Nanobody design against a flavobacterial hotdog fold thioesterase

The target was a hotdog fold thioesterase from Flavobacteriia, possibly one domain of a larger protein. Its site comprised strand residues, the end of a helix and the adjoining loops. All structures and binding outcomes here came from prediction, and none was measured.

Target sequence: METLEITYTDVGDNFMTASMPVTSKVHQPDGVLNGGATVALAESLGGAASHVFVDTSKYLVRGVEIAANHLKSVRSGHVHAKAVLLHKGRTLQLWDIKVTDDEGNLISVVKLTNILLPKS

Starting binder, a 123-residue nanobody: QVQLVESGGGLVQAGGSLRLSCAASGRTDGIKTMGWFRQAPGKERESVAAIILLIGLTHYADSVKGRFTISRDNSKNTVYLQMNSLKPEDTAVYYCAAFNAGPYWDGDDADYWGQGTQVTVSS

The two are predicted to dock like this:
Amino acid sequence: METLEITYTDVGDNFMTASMPVTSKVHQPDGVLNGGATVALAESLGGAASHVFVDTSKYLVRGVEIAANHLKSVRSGHVHAKAVLLHKGRTLQLWDIKVTDDEGNLISVVKLTNILLPKS
Amino acid sequence: QVQLVESGGGLVQAGGSLRLSCAASGRTDGIKTMGWFRQAPGKERESVAAIILLIGLTHYADSVKGRFTISRDNSKNTVYLQMNSLKPEDTAVYYCAAFNAGPYWDGDDADYWGQGTQVTVSS
């Protein structure tokens, strides 16, 4: 998993960003970025964001669902993911994750749902 | 349960440098982010810099970008603020803060505060 070379790049009030290089390590046989690698980027980002934004002394964070729509192929460069927190409930978090190429074109849209389990 | 101890403050001439340290002790395993805030006389306390300890990602106030650098030594539970090209307007009490959860930037209260260390920049 370290071979994906995911780098977290920014954090703000309700968002976190990351990037991942598009190399042969993440290609499918026709030379474009594997959709599964894009999902891995989004899930890694959502997990890191949840770690930052949840008090893990009180809650365990577990993924419930990740849903992705892949809109555009990418062969090289980097992909950039931005996770924005759409809903923060007592037990559920919903992250909207947009993945773009180096030119800002939308590559994939991902929704990540996490559950917060109390540690009591 | 967590104690934060700042050091490194003092008097410096404009254009000079100082390095602040903040050592955390006690039950530190729940701390996600550490950062620096400052309060000048007659002003509200403001965020200066922060670092997410696990991944090393940093954030800076616009007024200090390019001049200040926050860093960490996780083996010592310590964060540092390197302050270069200091200006009189940087004069303030600098406070170390630690956060069990975010957001750490938009005015959420820190879970732990240090006692503060005075930085005075003379013209």
């Amino acid at each position: 998993m370290e071979t994906l070379e995911i780098t977290y790049t920014d954090v703000g009030d309700n968002f976190m960003t990351a990037s991942m290089p598009v190399t042969s390590k993440v290609h499918q046989p026709d030379g474009v970025l594997n959709g599964g690698a894009t999902v891995a980027l989004a899930e890694s980002l959502g997990g890191a964001a949840s770690h930052v934004f949840v008090d893990t002394s009180k809650y365990l964070v577990r993924g419930v669902e990740i849903a992705a729509n892949h809109l555009k192929s990418v062969r090289s460069g980097h992909v950039h993911a931005k996770a924005v927190l759409l809903h923060k409930g007592r037990t559920l978090q919903l992250w909207d994750i947009k993945v773009t190429d180096d030119e800002g074109n939308l590559i994939s849209v991902v929704k990540l749902t996490n559950i917060l389990l109390p540690k009591s | 349960q967590v104690q934060l101890v700042e050091s490194g403050g003092g008097l410096v001439q404009a254009g000079g440098s100082l390095r602040l340290s903040c050592a955390a002790s006690g039950r530190t395993d729940g701390i996600k982010t550490m950062g620096w805030f400052r309060q000048a006389p007659g002003k509200e306390r403001e965020s200066v810099a922060a670092i997410i300890l696990l991944i090393g990602l940093t954030h800076y106030a616009d007024s200090v970008k390019g001049r200040f650098t926050i860093s960490r030594d996780n083996s010592k539970n310590t964060v540092y603020l390197q302050m270069n090209s200091l200006k009189p307007e940087d004069t303030a009490v600098y406070y170390c803060a630690a956060f069990n959860a975010g957001p750490y930037w938009d005015g959420d209260d820190a879970d732990y505060w240090g006692q503060g260390t005075q930085v005075t920049v003379s013209s």

Numbering ran sequentially along each chain, without an antibody scheme. On the target, the strands supplied Tyr8 to Val11 and Met16, the helix Ala48 and His51 to Phe53, and the loops Gly12, Asp13 and Val54 to Ser57. Each variant was made from, and compared with, the best design so far.

I55K+P103L+Y104Q changed three binder residues. Ile55 in CDR2 had rested against target Tyr8 and Met16, while in CDR3 Pro103 had grazed target Asp13 and Tyr104 had covered Val11. The combination was predicted to be affinity-reducing. The model could not place the variant reliably. Polar side chains may have suited those hydrophobic contacts poorly, but no single swap could be blamed.

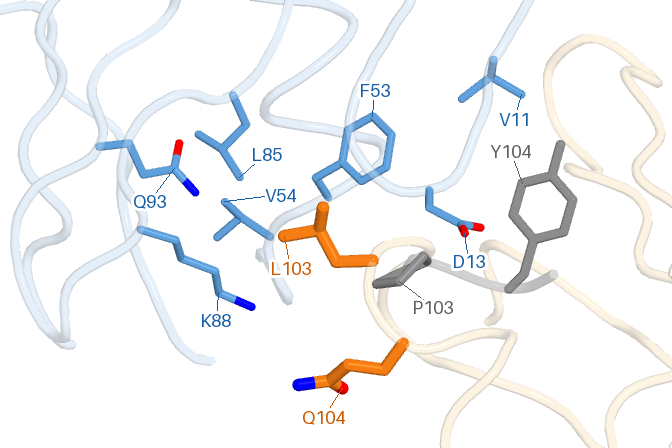
P103L+Y104Q near target Val11, Asp13 and Phe53, with old side chains gray, new ones orange and target residues blue. Only one of the repeated predictions is pictured each time, with dashes for its possible hydrogen bonds; only those that persist from model to model count as bonds in the text.

K32R+P103F replaced Pro103 along with binder Lys32 in CDR1, which had hydrogen-bonded to target Thr56 and the backbone of His51 and Val54. Per the model, the pair probably lowered affinity. No dependable pose emerged. Arginine kept the charge, but its broad tip may have fitted the lysine's partners badly, or losing proline may have loosened CDR3.

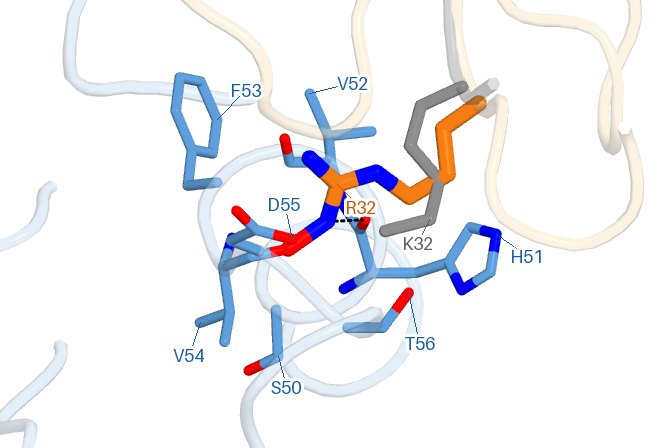
K32R beside target His51, Val54 and Thr56.

L57R+N100T+D106N altered binder Leu57 in CDR2, which had lain along target Thr9, Asp10 and Val11. In CDR3, Asn100 had brushed target Val54 and Asp55, and Asp106 had sat near the like-charged Asp13. Bearing these swaps, the binder was expected to bind less strongly. Its placement was uncertain, and any relief of charge repulsion may have been outweighed by losing the leucine.

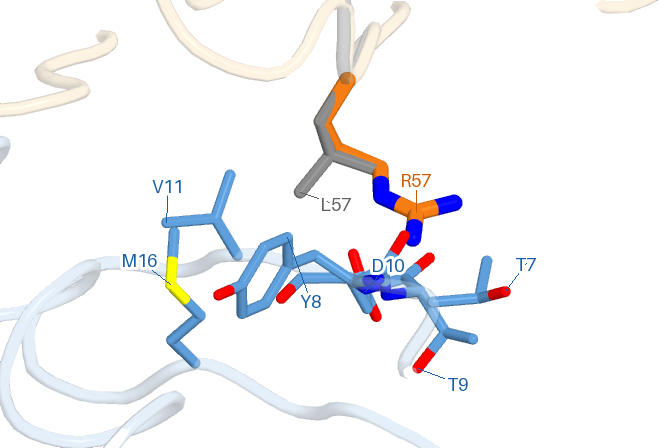
L57R laid onto the earlier design's pose, near target Thr9, Asp10 and Val11.

L57P+D106L again replaced the binder's leucine on the target strand and its aspartate near target Asp13. The computed effect was affinity-reducing. This variant also lacked a trustworthy pose. Proline has a shorter reach than leucine and constrains the backbone, which could have disturbed CDR2, although neither swap was tested alone.

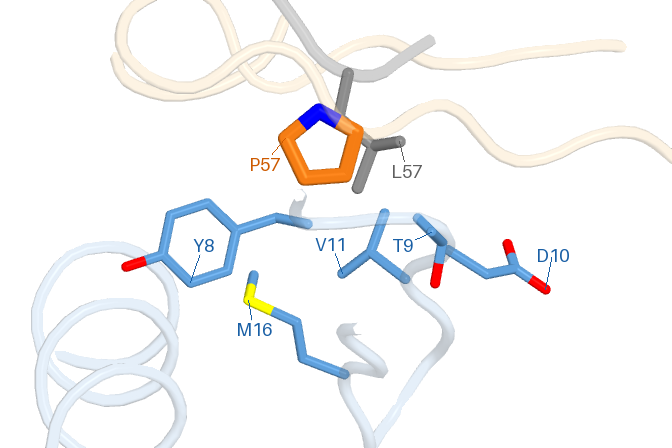
L57P beside target Thr9, Asp10 and Val11.

L57E+G102K changed the same leucine and binder Gly102 in CDR3, whose backbone had hydrogen-bonded to that of target Val52. The model suggested that affinity probably fell. It found no convincing arrangement for the complex. Glutamate would have brought negative charge near target Asp10, and lysine may have crowded the space around the glycine.

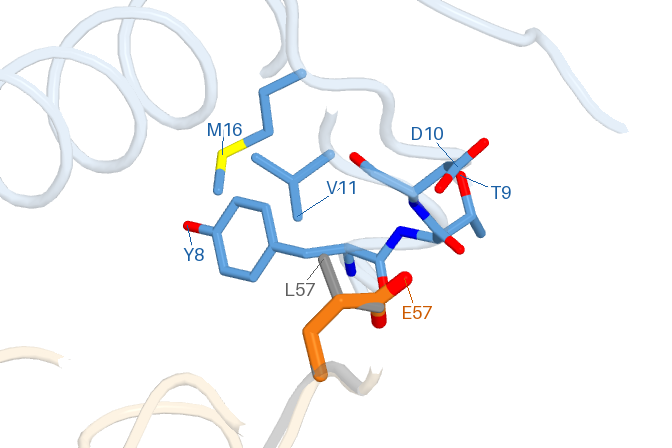
L57E laid onto the earlier design's pose, near target Thr9, Asp10 and Val11.

Y104F+D106R replaced the binder's tyrosine on target Val11 and its aspartate near target Asp13. With both swaps, the binder was predicted to bind more strongly, and it became the best design so far. Phe104 kept the Val11 contact, while Arg106 had no consistent partner at this stage. Retaining a ring while removing charge repulsion was a plausible explanation, but the two effects were not separated.

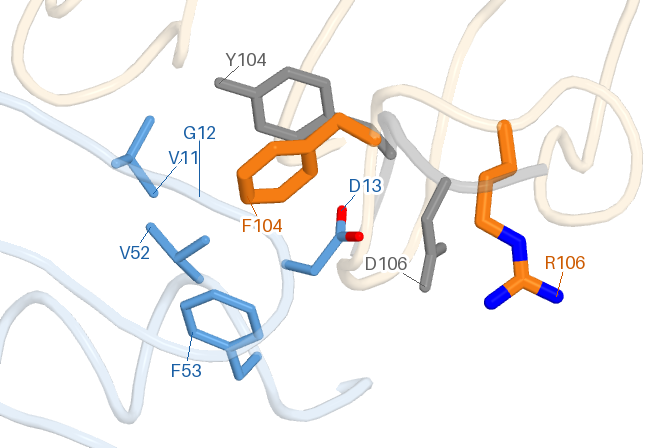
Y104F+D106R near target Val11, Gly12 and Asp13.

G30S+I52V+I55V involved binder Gly30 in CDR1, which had made no lasting contact, and two CDR2 isoleucines. Ile52 had touched target Val11 and Val52, and Ile55 had touched target Tyr8. The set was predicted to be affinity-enhancing and was carried forward. Ser30 reached target Ser57, binder Val52 held on to target Val52, and Val55 met both Tyr8 and Met16. Binder Lys32 also gained contact with target Val52. The smaller hydrophobic side chains may have let the binder sit closer.

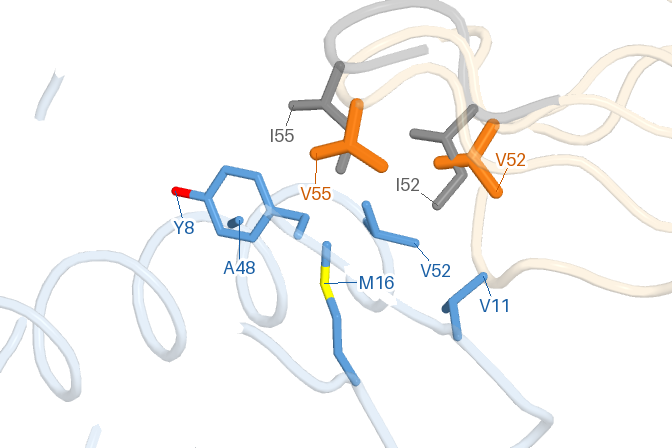
I52V+I55V among target Tyr8, Val11, Met16 and Val52.

W105L replaced a CDR3 tryptophan that had only skimmed target Val11 and Asp13. According to the model, it probably boosted affinity, and it was kept. Leu105 lay against target Asp13 and hydrogen-bonded to it through the binder backbone. Neighbouring Phe104 gained a similar bond and a contact with target Gly12, although Lys32 lost its contact with target Val52. Leucine seemed to help CDR3 settle against the target loop.

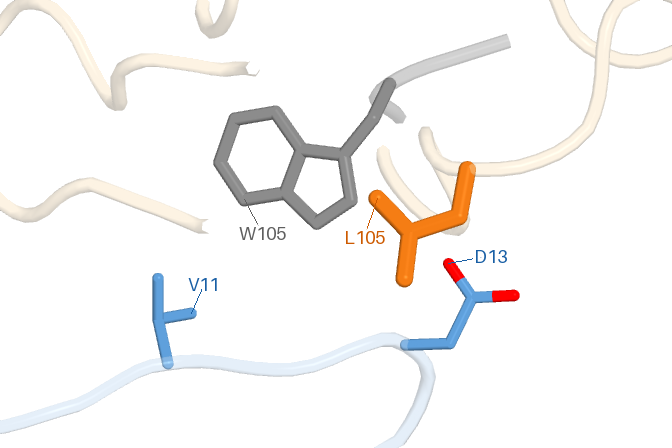
W105L near target Val11 and Asp13.

V52I+L105N changed binder Val52, then touching target Val11 and Val52, and Leu105, with its hold on target Asp13. The resulting binder was expected to bind less strongly. Ile52 made the same contacts as the valine, but Asn105 no longer engaged the target, and Phe104 lost its Gly12 contact and Asp13 bond. That pattern pointed to position 105, without isolating it.

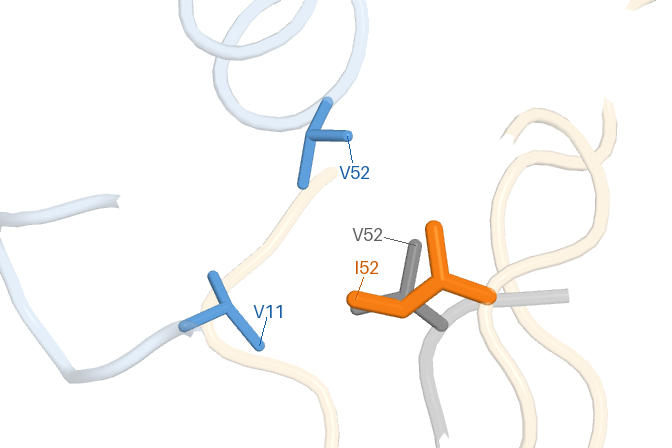
V52I facing target Val11 and Val52.

S30V+K32A altered CDR1, where Ser30 had lightly touched target Ser57 and Lys32 had hydrogen-bonded to target His51, Val54 and Thr56. The pair was modelled as affinity-reducing. Val30 leaned on Ser57 and binder Phe104 reached target Val52, but Ala32 only grazed His51 and Val52. The added packing probably could not make up for the lysine's hydrogen bonds at the end of the helix.

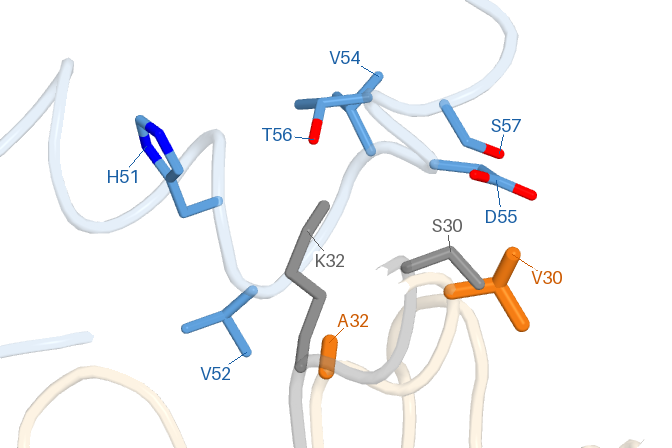
S30V+K32A near target His51, Val54, Thr56 and Ser57.

A110M replaced a CDR3 alanine that had no regular contact with the target. Per the model, it probably lowered affinity by a large margin. Met110 did not engage the target either, yet binder Phe104 and Leu105 lost their backbone bonds to target Asp13, and Phe104 left Gly12. The larger side chain may have reshaped CDR3 from a distance.

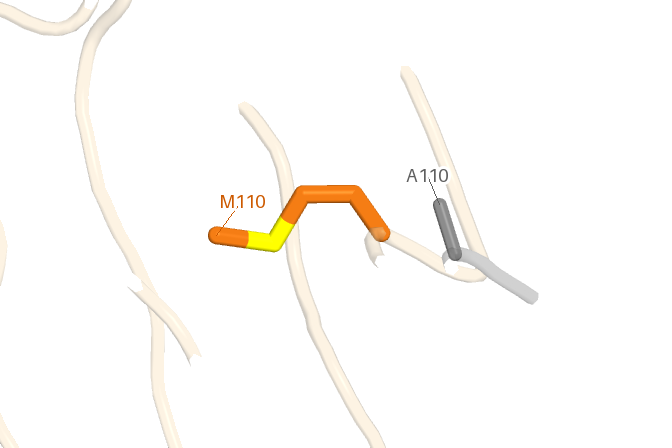
A110M, with no target residue close enough to be drawn.

F99K replaced a CDR3 phenylalanine that had likewise stayed clear of the target. Bearing this swap, the binder was predicted to bind more strongly, and it became the best design so far. Lys99 found no target partner. Elsewhere, binder Ser30, Lys32 and Leu54 gained contacts with target Ser57, Val52 and Ala48, respectively. Binder Val52 and Phe104 lost target Val11, and Pro103 lost Asp13. The binder may have shifted slightly, but these contacts did not clearly explain the gain.

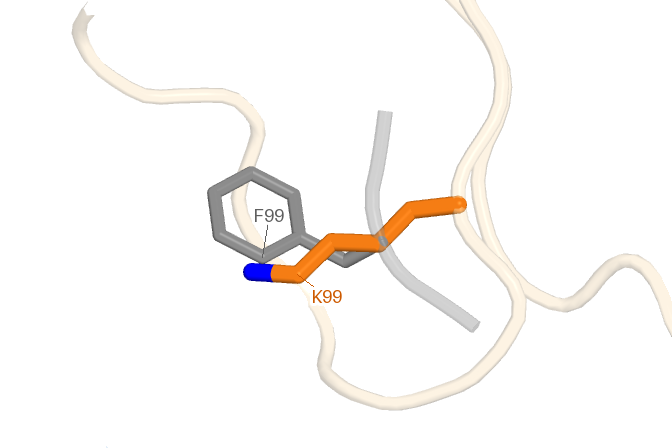
F99K, with no target residue within drawing range.

L57H+G102Y changed the binder's leucine along target Thr9 to Val11 and its glycine bonded to target Val52. The prediction was strongly affinity-reducing. His57 hydrogen-bonded to Asp10 and touched Val11. Tyr102 kept the backbone bond and contacted target Val11, Gly12, Val52 and Phe53. Binder Leu54 traded target Ala48 for Tyr8 and Val52, and Lys32 stopped packing against Thr56. The ring may have forced the binder into a poorer position.

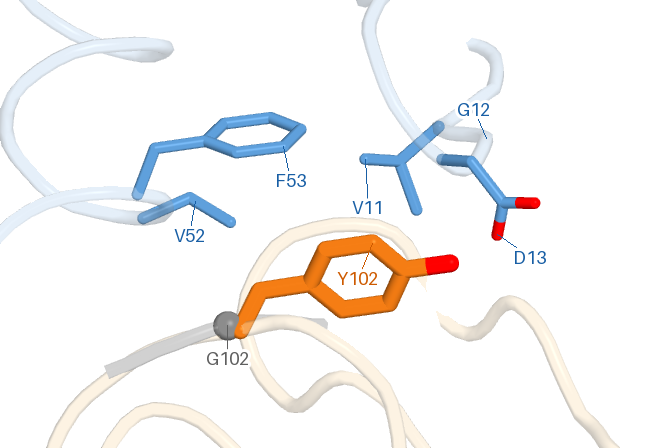
G102Y among target Val11, Gly12, Val52 and Phe53.

D29G+N100F+R106I replaced binder Asp29 in CDR1, which had brushed target Thr56, and Asn100, which had rested on target Asp55. It also removed Arg106, by then in a salt bridge with target Asp13. The model indicated that affinity probably dropped. Phe100 contacted Asp55 and Ser57, and binder Ser30 hydrogen-bonded to the Ser57 backbone, but Gly29 and Ile106 made no lasting contacts. Losing the salt bridge was a likely contributor.

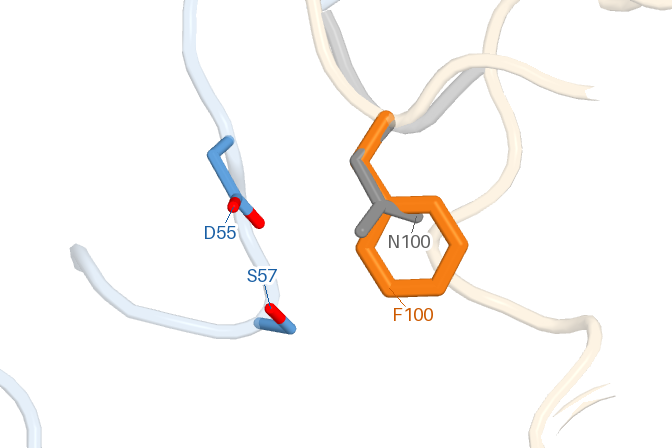
N100F beside target Asp55 and Ser57.

G102F changed only the binder glycine that had bonded to the backbone of target Val52. With it, the binder was expected to bind far less strongly. Phe102 kept that bond and touched target Val11, Gly12, Val52 and Phe53. However, binder Pro103 lost Val11 and Phe53 while gaining Asp13, and Phe104 lost Gly12. The ring appeared to displace its own neighbours.

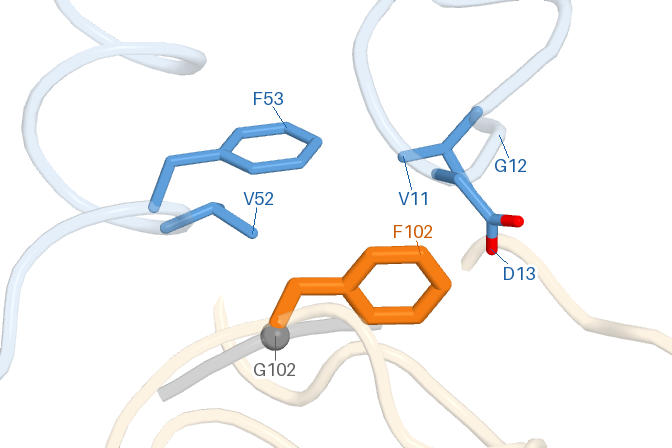
G102F among target Val11, Gly12, Val52 and Phe53.

G102W put tryptophan in place of the same backbone-bonded glycine. The swap was computed to be strongly affinity-reducing. Trp102 made the same contacts as the phenylalanine and added a hydrogen bond to the backbone of target Gly12. Binder Pro103 lost target Val11, and Phe104 no longer lay against Gly12 or Asp13. As with the other rings, the extra contacts probably came at the cost of the fit of CDR3.

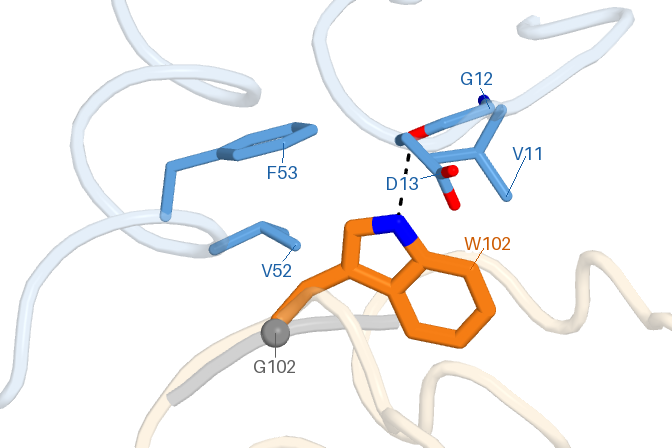
G102W among target Val11, Gly12, Val52 and Phe53.

The best design overall carried G30S+I52V+I55V+F99K+Y104F+W105L+D106R. It had a confidently modelled interface and was predicted to bind far better than the starting nanobody.

Final sequence: QVQLVESGGGLVQAGGSLRLSCAASGRTDSIKTMGWFRQAPGKERESVAAIVLLVGLTHYADSVKGRFTISRDNSKNTVYLQMNSLKPEDTAVYYCAAKNAGPFLRGDDADYWGQGTQVTVSS

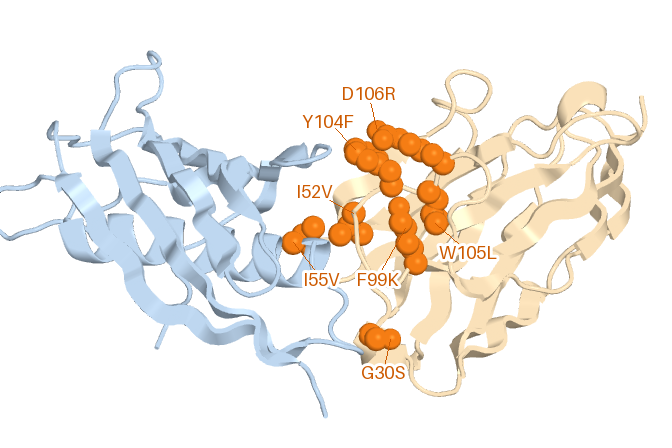
The whole final complex, with the target pale blue, the binder pale orange and side chains that differ from the start as orange spheres.

For this target, the predictions favored lysine at binder position 32, hydrogen-bonding to target Val54 and Thr56, with Ser30 nearby against Ser57. In CDR2 they favored aliphatic side chains: Val52 on target Val52, Leu54 on Ala48 and His51, Val55 on Tyr8, and Leu57 along Thr9 to Val11. Every variant that replaced Lys32 or Leu57 did worse, though always alongside other swaps.

In CDR3, the predictions favored Asn100 and Ala101 beside target Asp55, glycine at 102 for a close backbone bond to target Val52, and Pro103 against Val11 and Phe53. Near target Gly12 and Asp13, they favored phenylalanine at 104 and a positive charge at 106. Leu105, Lys99 and the small Ala110 were also preferred, probably for shaping the loop, since none was a steady contact in the final complex. The clearest things to avoid were an aromatic ring at 102, despite its added contacts, and methionine at 110.